# Shaping a nanobody against a sigma factor

The starting design is a 117-residue nanobody that sits against a helical surface of a Bacillaceae RNA polymerase sigma factor, using its three CDR loops and part of its framework. Every structure and effect on binding described here comes from computation, not experiment.

Target: MGIHQEDKECLYEARGQLKDEVVEYKQLLTELKIKANDLASCCPKNPDTRQEAIKVAKLISENRCLSTYIKKKKKPPLKELKRFPIEYHKTIKKYKKYIIALSIIYIKEFNHIKRYISL

Starting binder: QVQLAESGGGLVQPGGSLRLSCSASGGTSGILVSGWYRQAPGKQRELVASIAMNPRGDTNYADSVKGRFTISRDNVEKRVYLEMNNLKPEDTAVYYCNALSFAGEYWGQGTQVTVSS

Backbone model:
Amino acid sequence: MGIHQEDKECLYEARGQLKDEVVEYKQLLTELKIKANDLASCCPKNPDTRQEAIKVAKLISENRCLSTYIKKKKKPPLKELKRFPIEYHKTIKKYKKYIIALSIIYIKEFNHIKRYISL
Amino acid sequence: QVQLAESGGGLVQPGGSLRLSCSASGGTSGILVSGWYRQAPGKQRELVASIAMNPRGDTNYADSVKGRFTISRDNVEKRVYLEMNNLKPEDTAVYYCNALSFAGEYWGQGTQVTVSS
Repeated sequence: MGIHQEDKECLYEARGQLKDEVVEYKQLLTELKIKANDLASCCPKNPDTRQEAIKVAKLISENRCLSTYIKKKKKPPLKELKRFPIEYHKTIKKYKKYIIALSIIYIKEFNHIKRYISL
Repeated sequence: QVQLAESGGGLVQPGGSLRLSCSASGGTSGILVSGWYRQAPGKQRELVASIAMNPRGDTNYADSVKGRFTISRDNVEKRVYLEMNNLKPEDTAVYYCNALSFAGEYWGQGTQVTVSS
């Protein structure tokens, strides 16, 4: 283990890791028919609604059946989304693409992306 | 697509200051991080400073510019700035604005900064 590494190399390494995650994330979104540019345009503007969408995305990622479905079928689990508690239904219906896109970040553990978008 | 344009480069004496500006246009809302790279003749392009496009606005600097350079942003005008103070001949390079978005990585055309007595 090197004790004296230059900070310049550490800066490049952190940026390279973020770039690698972004490349993989974009490929996964394409498989789900979600355009990367649409992710920003579909983001809830109301902060409370955005936090609710993030909570739903995290719940999807923590559900083994939903996570496996998304990874294997490359499709949104539309039927199972209707089974969420009724208080989430408005947000899910309006922001479905955003929620699924966020769930991928949690499912794949894209930790650098999470840090840059404050998840 | 995101288009990036730099301005503010030029010739300056050692100890002088310059402020670089990068304007972004197009589909900018997916940008994760913006920054400045530089490339001196015969050297590899290096990251100089970066700023996250999240509410915290986290910044990072190369050790060689810490305390002398400051990166900042204006989210309304879609601009990123690099304030360069106490410039040294070693800072001579072409400076490139960079943005990494979910759609890809984008580069400006570059602006020359020359520090010479």

Numbering runs sequentially along each chain, not by an antibody scheme. CDR3 lies across target K19, V22 and Y25, while CDR1 and CDR2 meet target Y116. The framework covers target L11 and Y12. Each variant is built on, and compared with, the best design so far, called the template.

## Variant 1

Problem: Do V33E, R56E and E105W together tend to improve or spoil binding?

Solution: They are predicted to spoil it badly, leaving no reliable placement. In the template, V33 rests against target Y116, R56 hydrogen-bonds to target R115 and S118, and E105 forms salt bridges with target R15 and K19. Burying a charge or removing these polar links could be responsible.

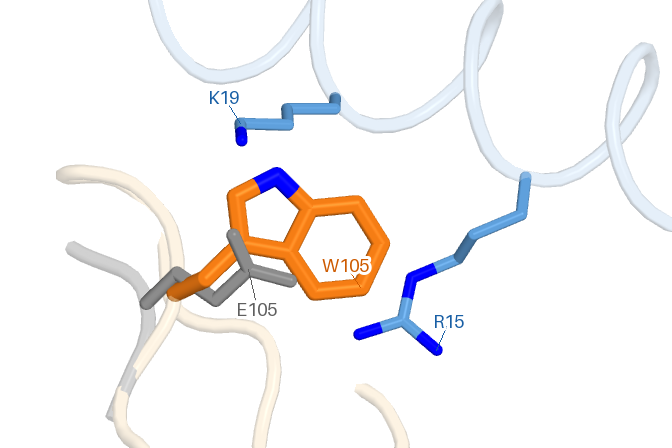
E105W is overlaid on the template's pose, with the old side chain gray, the new one orange, and target R15 and K19 blue. Here and below, any dashes link polar atoms that lie close in one sampled model; the description keeps to bonds found in a majority of the models.

## Variant 2

Problem: Is L32R expected to increase affinity?

Solution: No; a large decrease is expected. CDR1's L32 grazes target L18, V22, Y116 and I117. The variant has no dependable pose, perhaps because charged arginine suits these hydrophobic surroundings poorly.

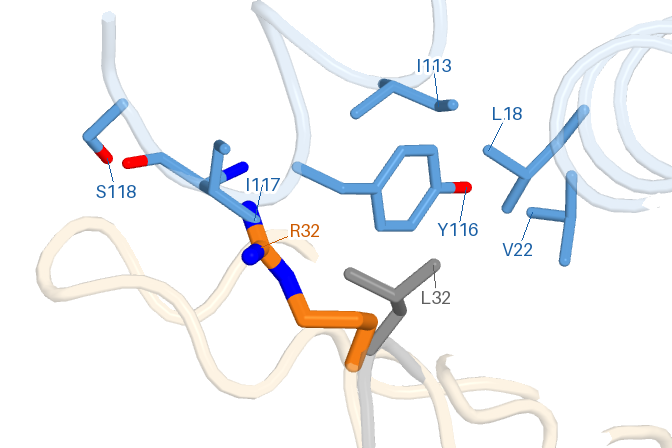
L32R is overlaid on the template's pose near target L18, V22, Y116 and I117.

## Variant 3

Problem: If N54E, R56G and N98V were the only differences from the template, would binding remain the same?

Solution: No, predicted binding falls sharply, and the placement becomes uncertain. In CDR2, N54 and R56 hydrogen-bond to the target backbone around R115, while CDR3's N98 bonds to target R15. Glycine and valine cannot make such side-chain bonds, but no single change can be blamed.

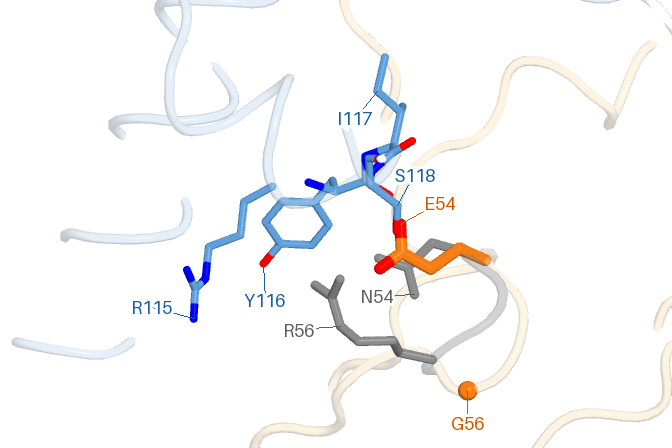
N54E and R56G are overlaid on the template's pose beside target R115 through S118.

## Variant 4

Problem: Would you expect V33L to loosen the binder's hold?

Solution: Yes, the modelled hold loosens greatly, with no trustworthy pose. CDR1's V33 lies against target Y116. Leucine is also hydrophobic, so its longer shape may fit poorly among this template's side chains.

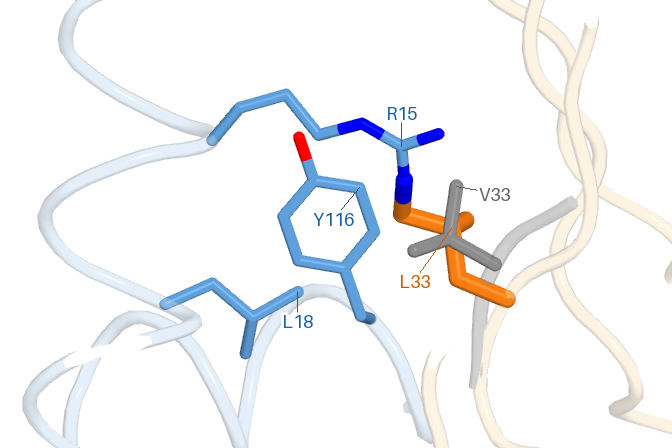
V33L appears with target R15, L18 and Y116.

## Variant 5

Problem: If we introduce S29Y, L32I and F102W, should the binder improve?

Solution: No, expect a steep decline. Binder S29 and L32 make only glancing contacts, whereas CDR3's F102 nestles among target Y25, A36, L39, I113 and I117. Without a reliable new pose, the effects of the three altered shapes remain unclear.

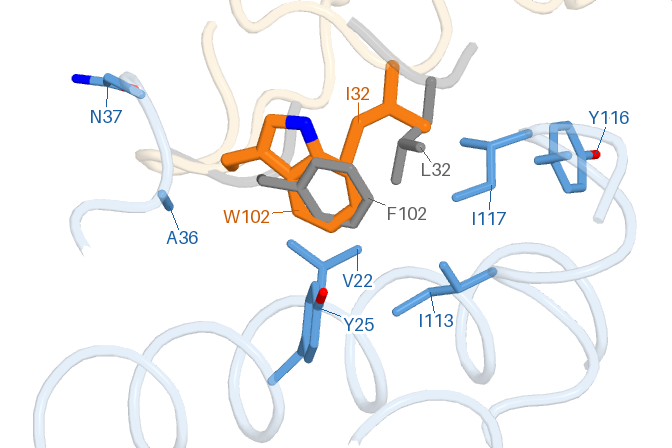
F102W and L32I appear with target V22, Y25, I113 and Y116.

## Variant 6

Problem: Do V33W, R56S and A103G tend to help or harm binding?

Solution: They are predicted to harm it severely, and no convincing placement emerges. Tryptophan may crowd target Y116, and serine may fall short of R56's hydrogen-bond partners. Glycine may also loosen the CDR3 backbone where it bonds to target K26.

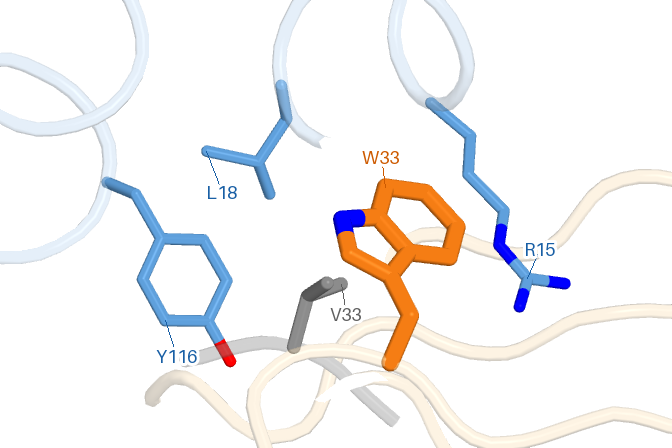
V33W appears with target R15, L18 and Y116.

## Variant 7

Problem: Is F102S expected to raise affinity?

Solution: No; a large drop is expected, with no settled pose. Small, polar serine probably cannot replace the ring that covers the target's hydrophobic patch around Y25, L39 and I113.

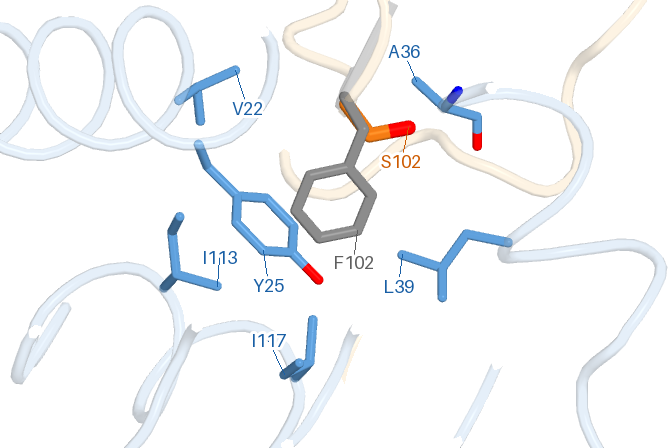
F102S is overlaid on the template's pose near target Y25, L39, I113 and I117.

## Variant 8

Problem: With D58E as the only difference, would binding stay the same?

Solution: No, predicted binding increases. CDR2's D58 has no lasting target contact, but E58 forms a salt bridge with target R115. The extra methylene probably brings the same negative charge within reach. D58E joins the template.

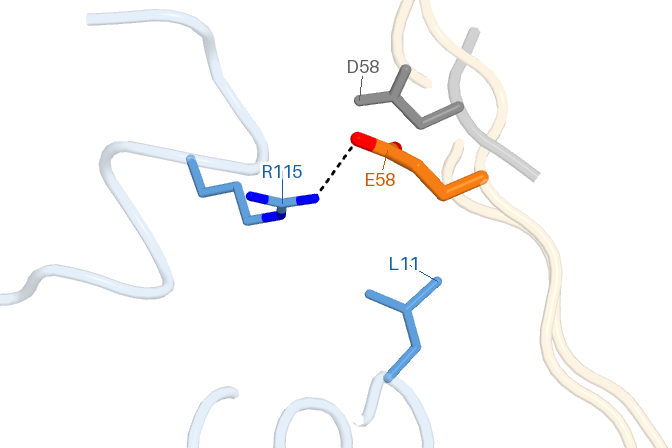
D58E appears with target L11 and R115.

## Variant 9

Problem: Would you expect A52Q, M53S and F102W to loosen the hold?

Solution: Yes, the modelled hold loosens. In CDR2, Q52 keeps alanine's contact with target Y116, which S53 now brushes. W102 keeps target Y25 and I113 but trades L39 and I117 for V22 and A36. That trade may be unfavorable here, though its effect is not isolated.

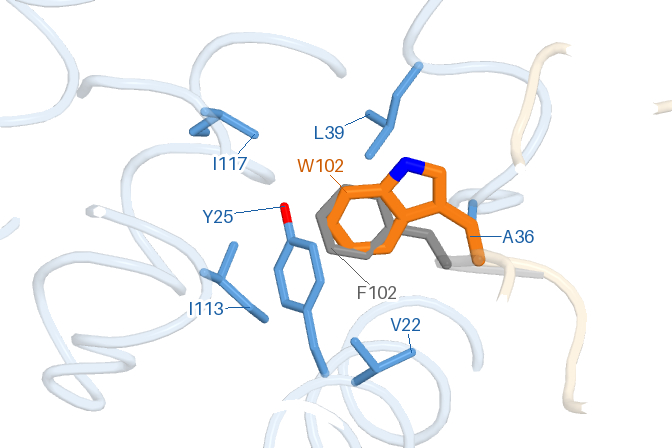
F102W appears with target V22, Y25, A36, L39, I113 and I117.

## Variant 10

Problem: If we introduce S29H, S34T and M53S, should we expect improvement?

Solution: No, expect a decline. CDR1's H29 meets target A40 more fully than serine does, while binder positions 34 and 53 still lack steady contacts. Elsewhere, hydrogen bonds appear, but binder L100 and E105 lose packing against target V22 and K19, respectively. Those losses may outweigh the gains.

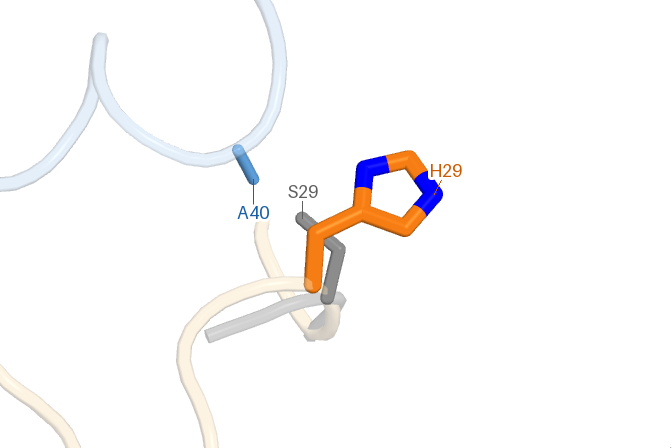
S29H appears beside target A40.

## Variant 11

Problem: Do A52Q, M53S and L100Y tend to improve or spoil binding?

Solution: They seem to do neither in the prediction, so the template stays. CDR3's Y100 retains leucine's contacts with target K19 and V22 but gives up R15 and L18. Around target Y116, binder L32 gains contacts while positions 33, 52 and 54 lose some, possibly an even exchange.

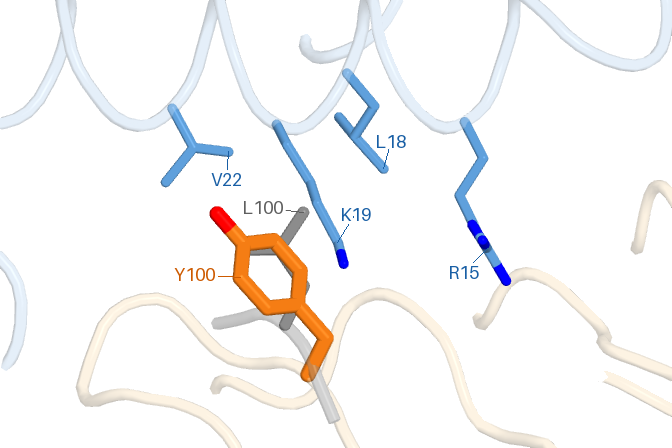
L100Y appears with target R15, L18, K19 and V22.

## Variant 12

Problem: Is L100Y alone expected to increase affinity?

Solution: No; little change is expected, and it is not adopted. Tyrosine loses packing against target R15 but still covers L18, K19 and V22. Its ring apparently stands in adequately for leucine on this helix.

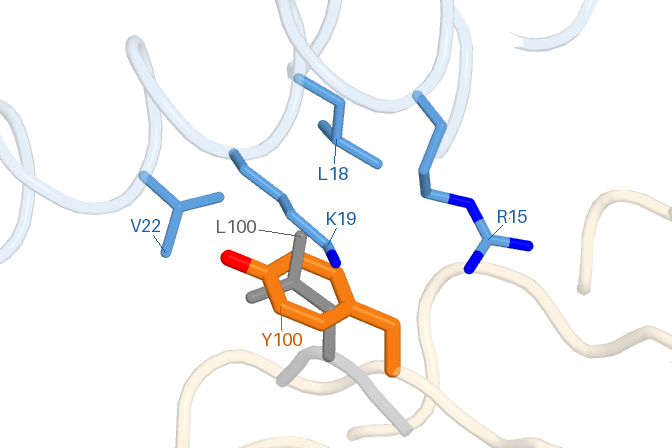
L100Y is shown beside target R15, L18, K19 and V22.

## Variant 13

Problem: If E105Q were the only difference, would binding remain the same?

Solution: No, computed binding drops steeply, leaving no credible pose. CDR3's E105 pairs with target R15 and K19. Glutamine is similar in size but neutral, which suggests that the negative charge matters.

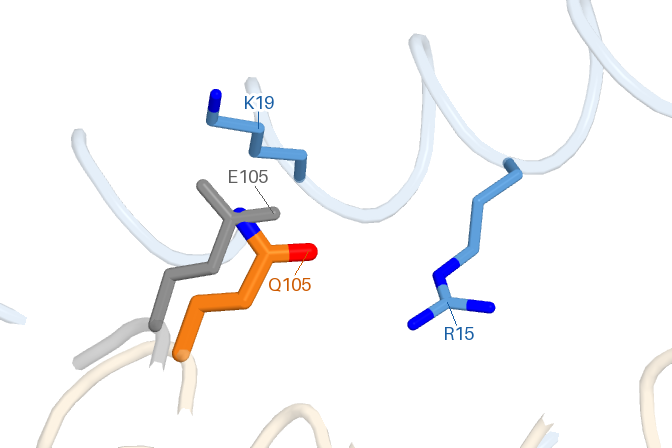
E105Q appears with target R15 and K19.

## Variant 14

Problem: Would you expect A52R, L100Y and A103S to weaken the hold?

Solution: Yes, the predicted hold weakens greatly, and the pose is unresolved. Since L100Y alone is tolerated, suspicion falls on the other changes or the combination. Arginine adds bulk and charge beside target Y116, while serine alters the residue whose backbone bonds to target K26.

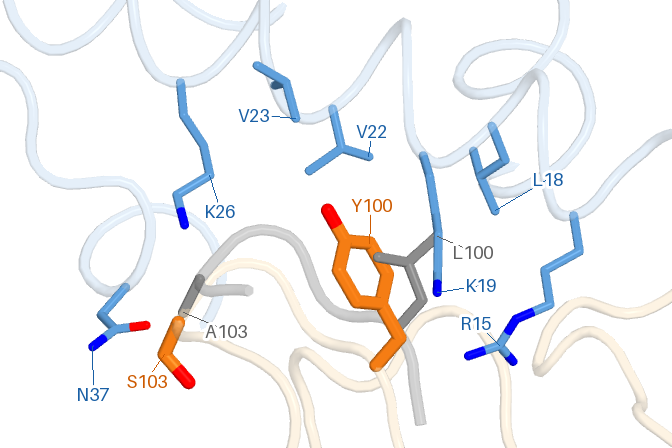
L100Y and A103S appear with target K19, V22, V23 and K26.

## Variant 15

Problem: If we introduce S101L, should the binder improve?

Solution: No, expect a large decline. Either side chain at this CDR3 position only skims target V22. Binder D63 now lies near the similarly charged target D7, while binder N54 gains a hydrogen bond. These contacts do not explain so large a loss.

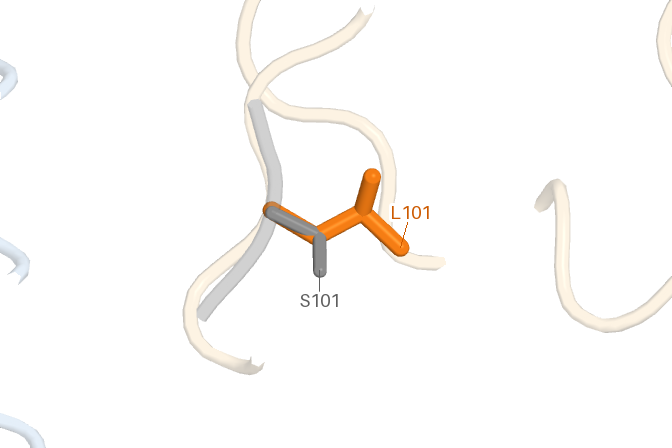
S101L is shown with no target residue close enough to draw.

## Variant 16

Problem: Does L100V tend to improve or spoil binding?

Solution: It is predicted to spoil it badly, with no dependable placement. Valine is hydrophobic but shorter, and branches nearer the backbone. It may not span target K19 and V22 as leucine and tyrosine do.

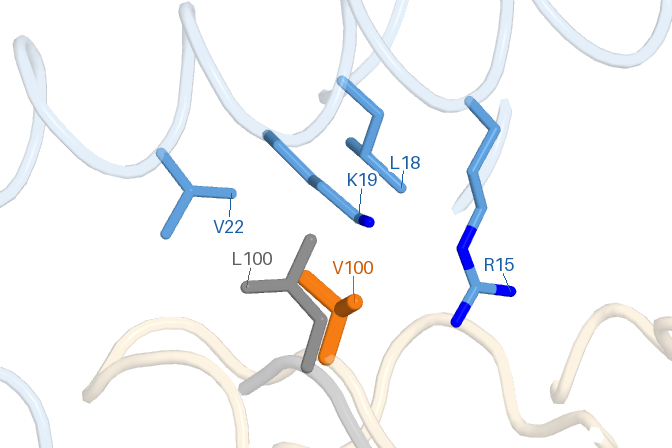
L100V appears with target R15, L18, K19 and V22.

## Variant 17

Problem: Is L100G expected to increase affinity?

Solution: No; a large decrease is expected, and the pose is uncertain. Glycine removes the side chain lying along the target helix from R15 to V22, and may also make CDR3 too flexible.

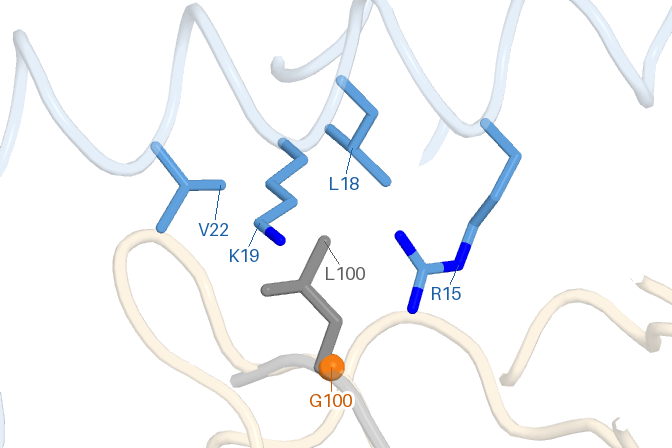
L100G is overlaid on the template's pose beside target R15, L18, K19 and V22.

## Variant 18

Problem: With L32W, N98Y and A103L, would binding stay the same?

Solution: No, predicted binding falls greatly, with no reliable arrangement. All three side chains grow, so crowding is plausible near target L18, R15 or K26. Binder N98's hydrogen bond to target R15 may also be lost.

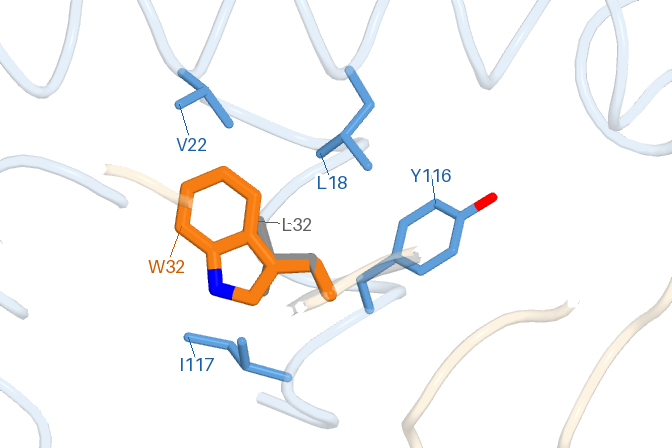
L32W is overlaid on the template's pose near target L18, V22, Y116 and I117.

## Variant 19

Problem: Would you expect V33L, L100Y and F102W to loosen the hold?

Solution: No, the modelled hold tightens greatly, and all three join the template. W102 keeps target Y25 and I113, exchanges L39 and I117 for V22 and K26, and takes over binder A103's backbone hydrogen bond to K26. Y100 keeps target K19 and V22, leaving R15 and L18 to binder L33.

Target Y116 loses packing from binder positions 33 and 52 and a hydrogen bond from N54, but gains packing and a backbone hydrogen bond from binder L32.

The changes may fit cooperatively, since L100Y alone is neutral and V33L alone is harmful. However, V33L is tested alone only without E58, and F102W never is, so none earns individual credit.

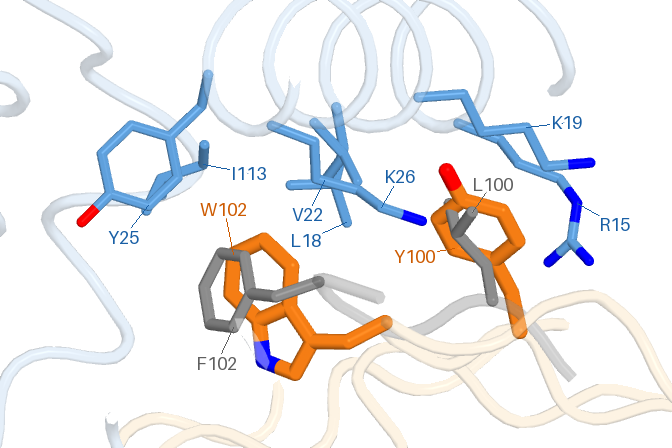
F102W and L100Y appear with target K19, V22, Y25, K26 and I113.

## What this target wants

The best design carries V33L, D58E, L100Y and F102W. Its predicted binding is far better than the starting design's, with moderate confidence in the modelled interface.

Final binder: QVQLAESGGGLVQPGGSLRLSCSASGGTSGILLSGWYRQAPGKQRELVASIAMNPRGETNYADSVKGRFTISRDNVEKRVYLEMNNLKPEDTAVYYCNAYSWAGEYWGQGTQVTVSS

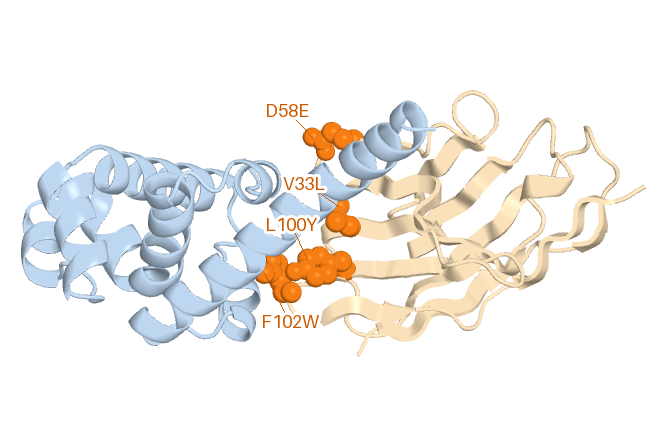
The final complex shows the target in pale blue and the binder in pale orange, with changed side chains as orange spheres.

The predictions favor acidic side chains that reach the target's basic residues: binder E105 for R15 and K19, and binder E58 for R115. Binder Y37 and N98 add hydrogen bonds to target R15.

They also favor substantial hydrophobic side chains in CDR3: leucine or tyrosine at 100 against target K19 and V22, and an aromatic ring at 102 against target Y25 and I113. Binder L32 and N54 cover target Y116, while framework L47 covers target L11 and Y12. Binder L33 and W102 are favored only together, alongside Y100 in the E58 template.

The predictions discourage neutralizing binder position 105, shrinking 100 or 102, and placing arginine at 32 or leucine at 101. Packing changes are best judged together, because a side chain that fares poorly alone may suit new neighbors.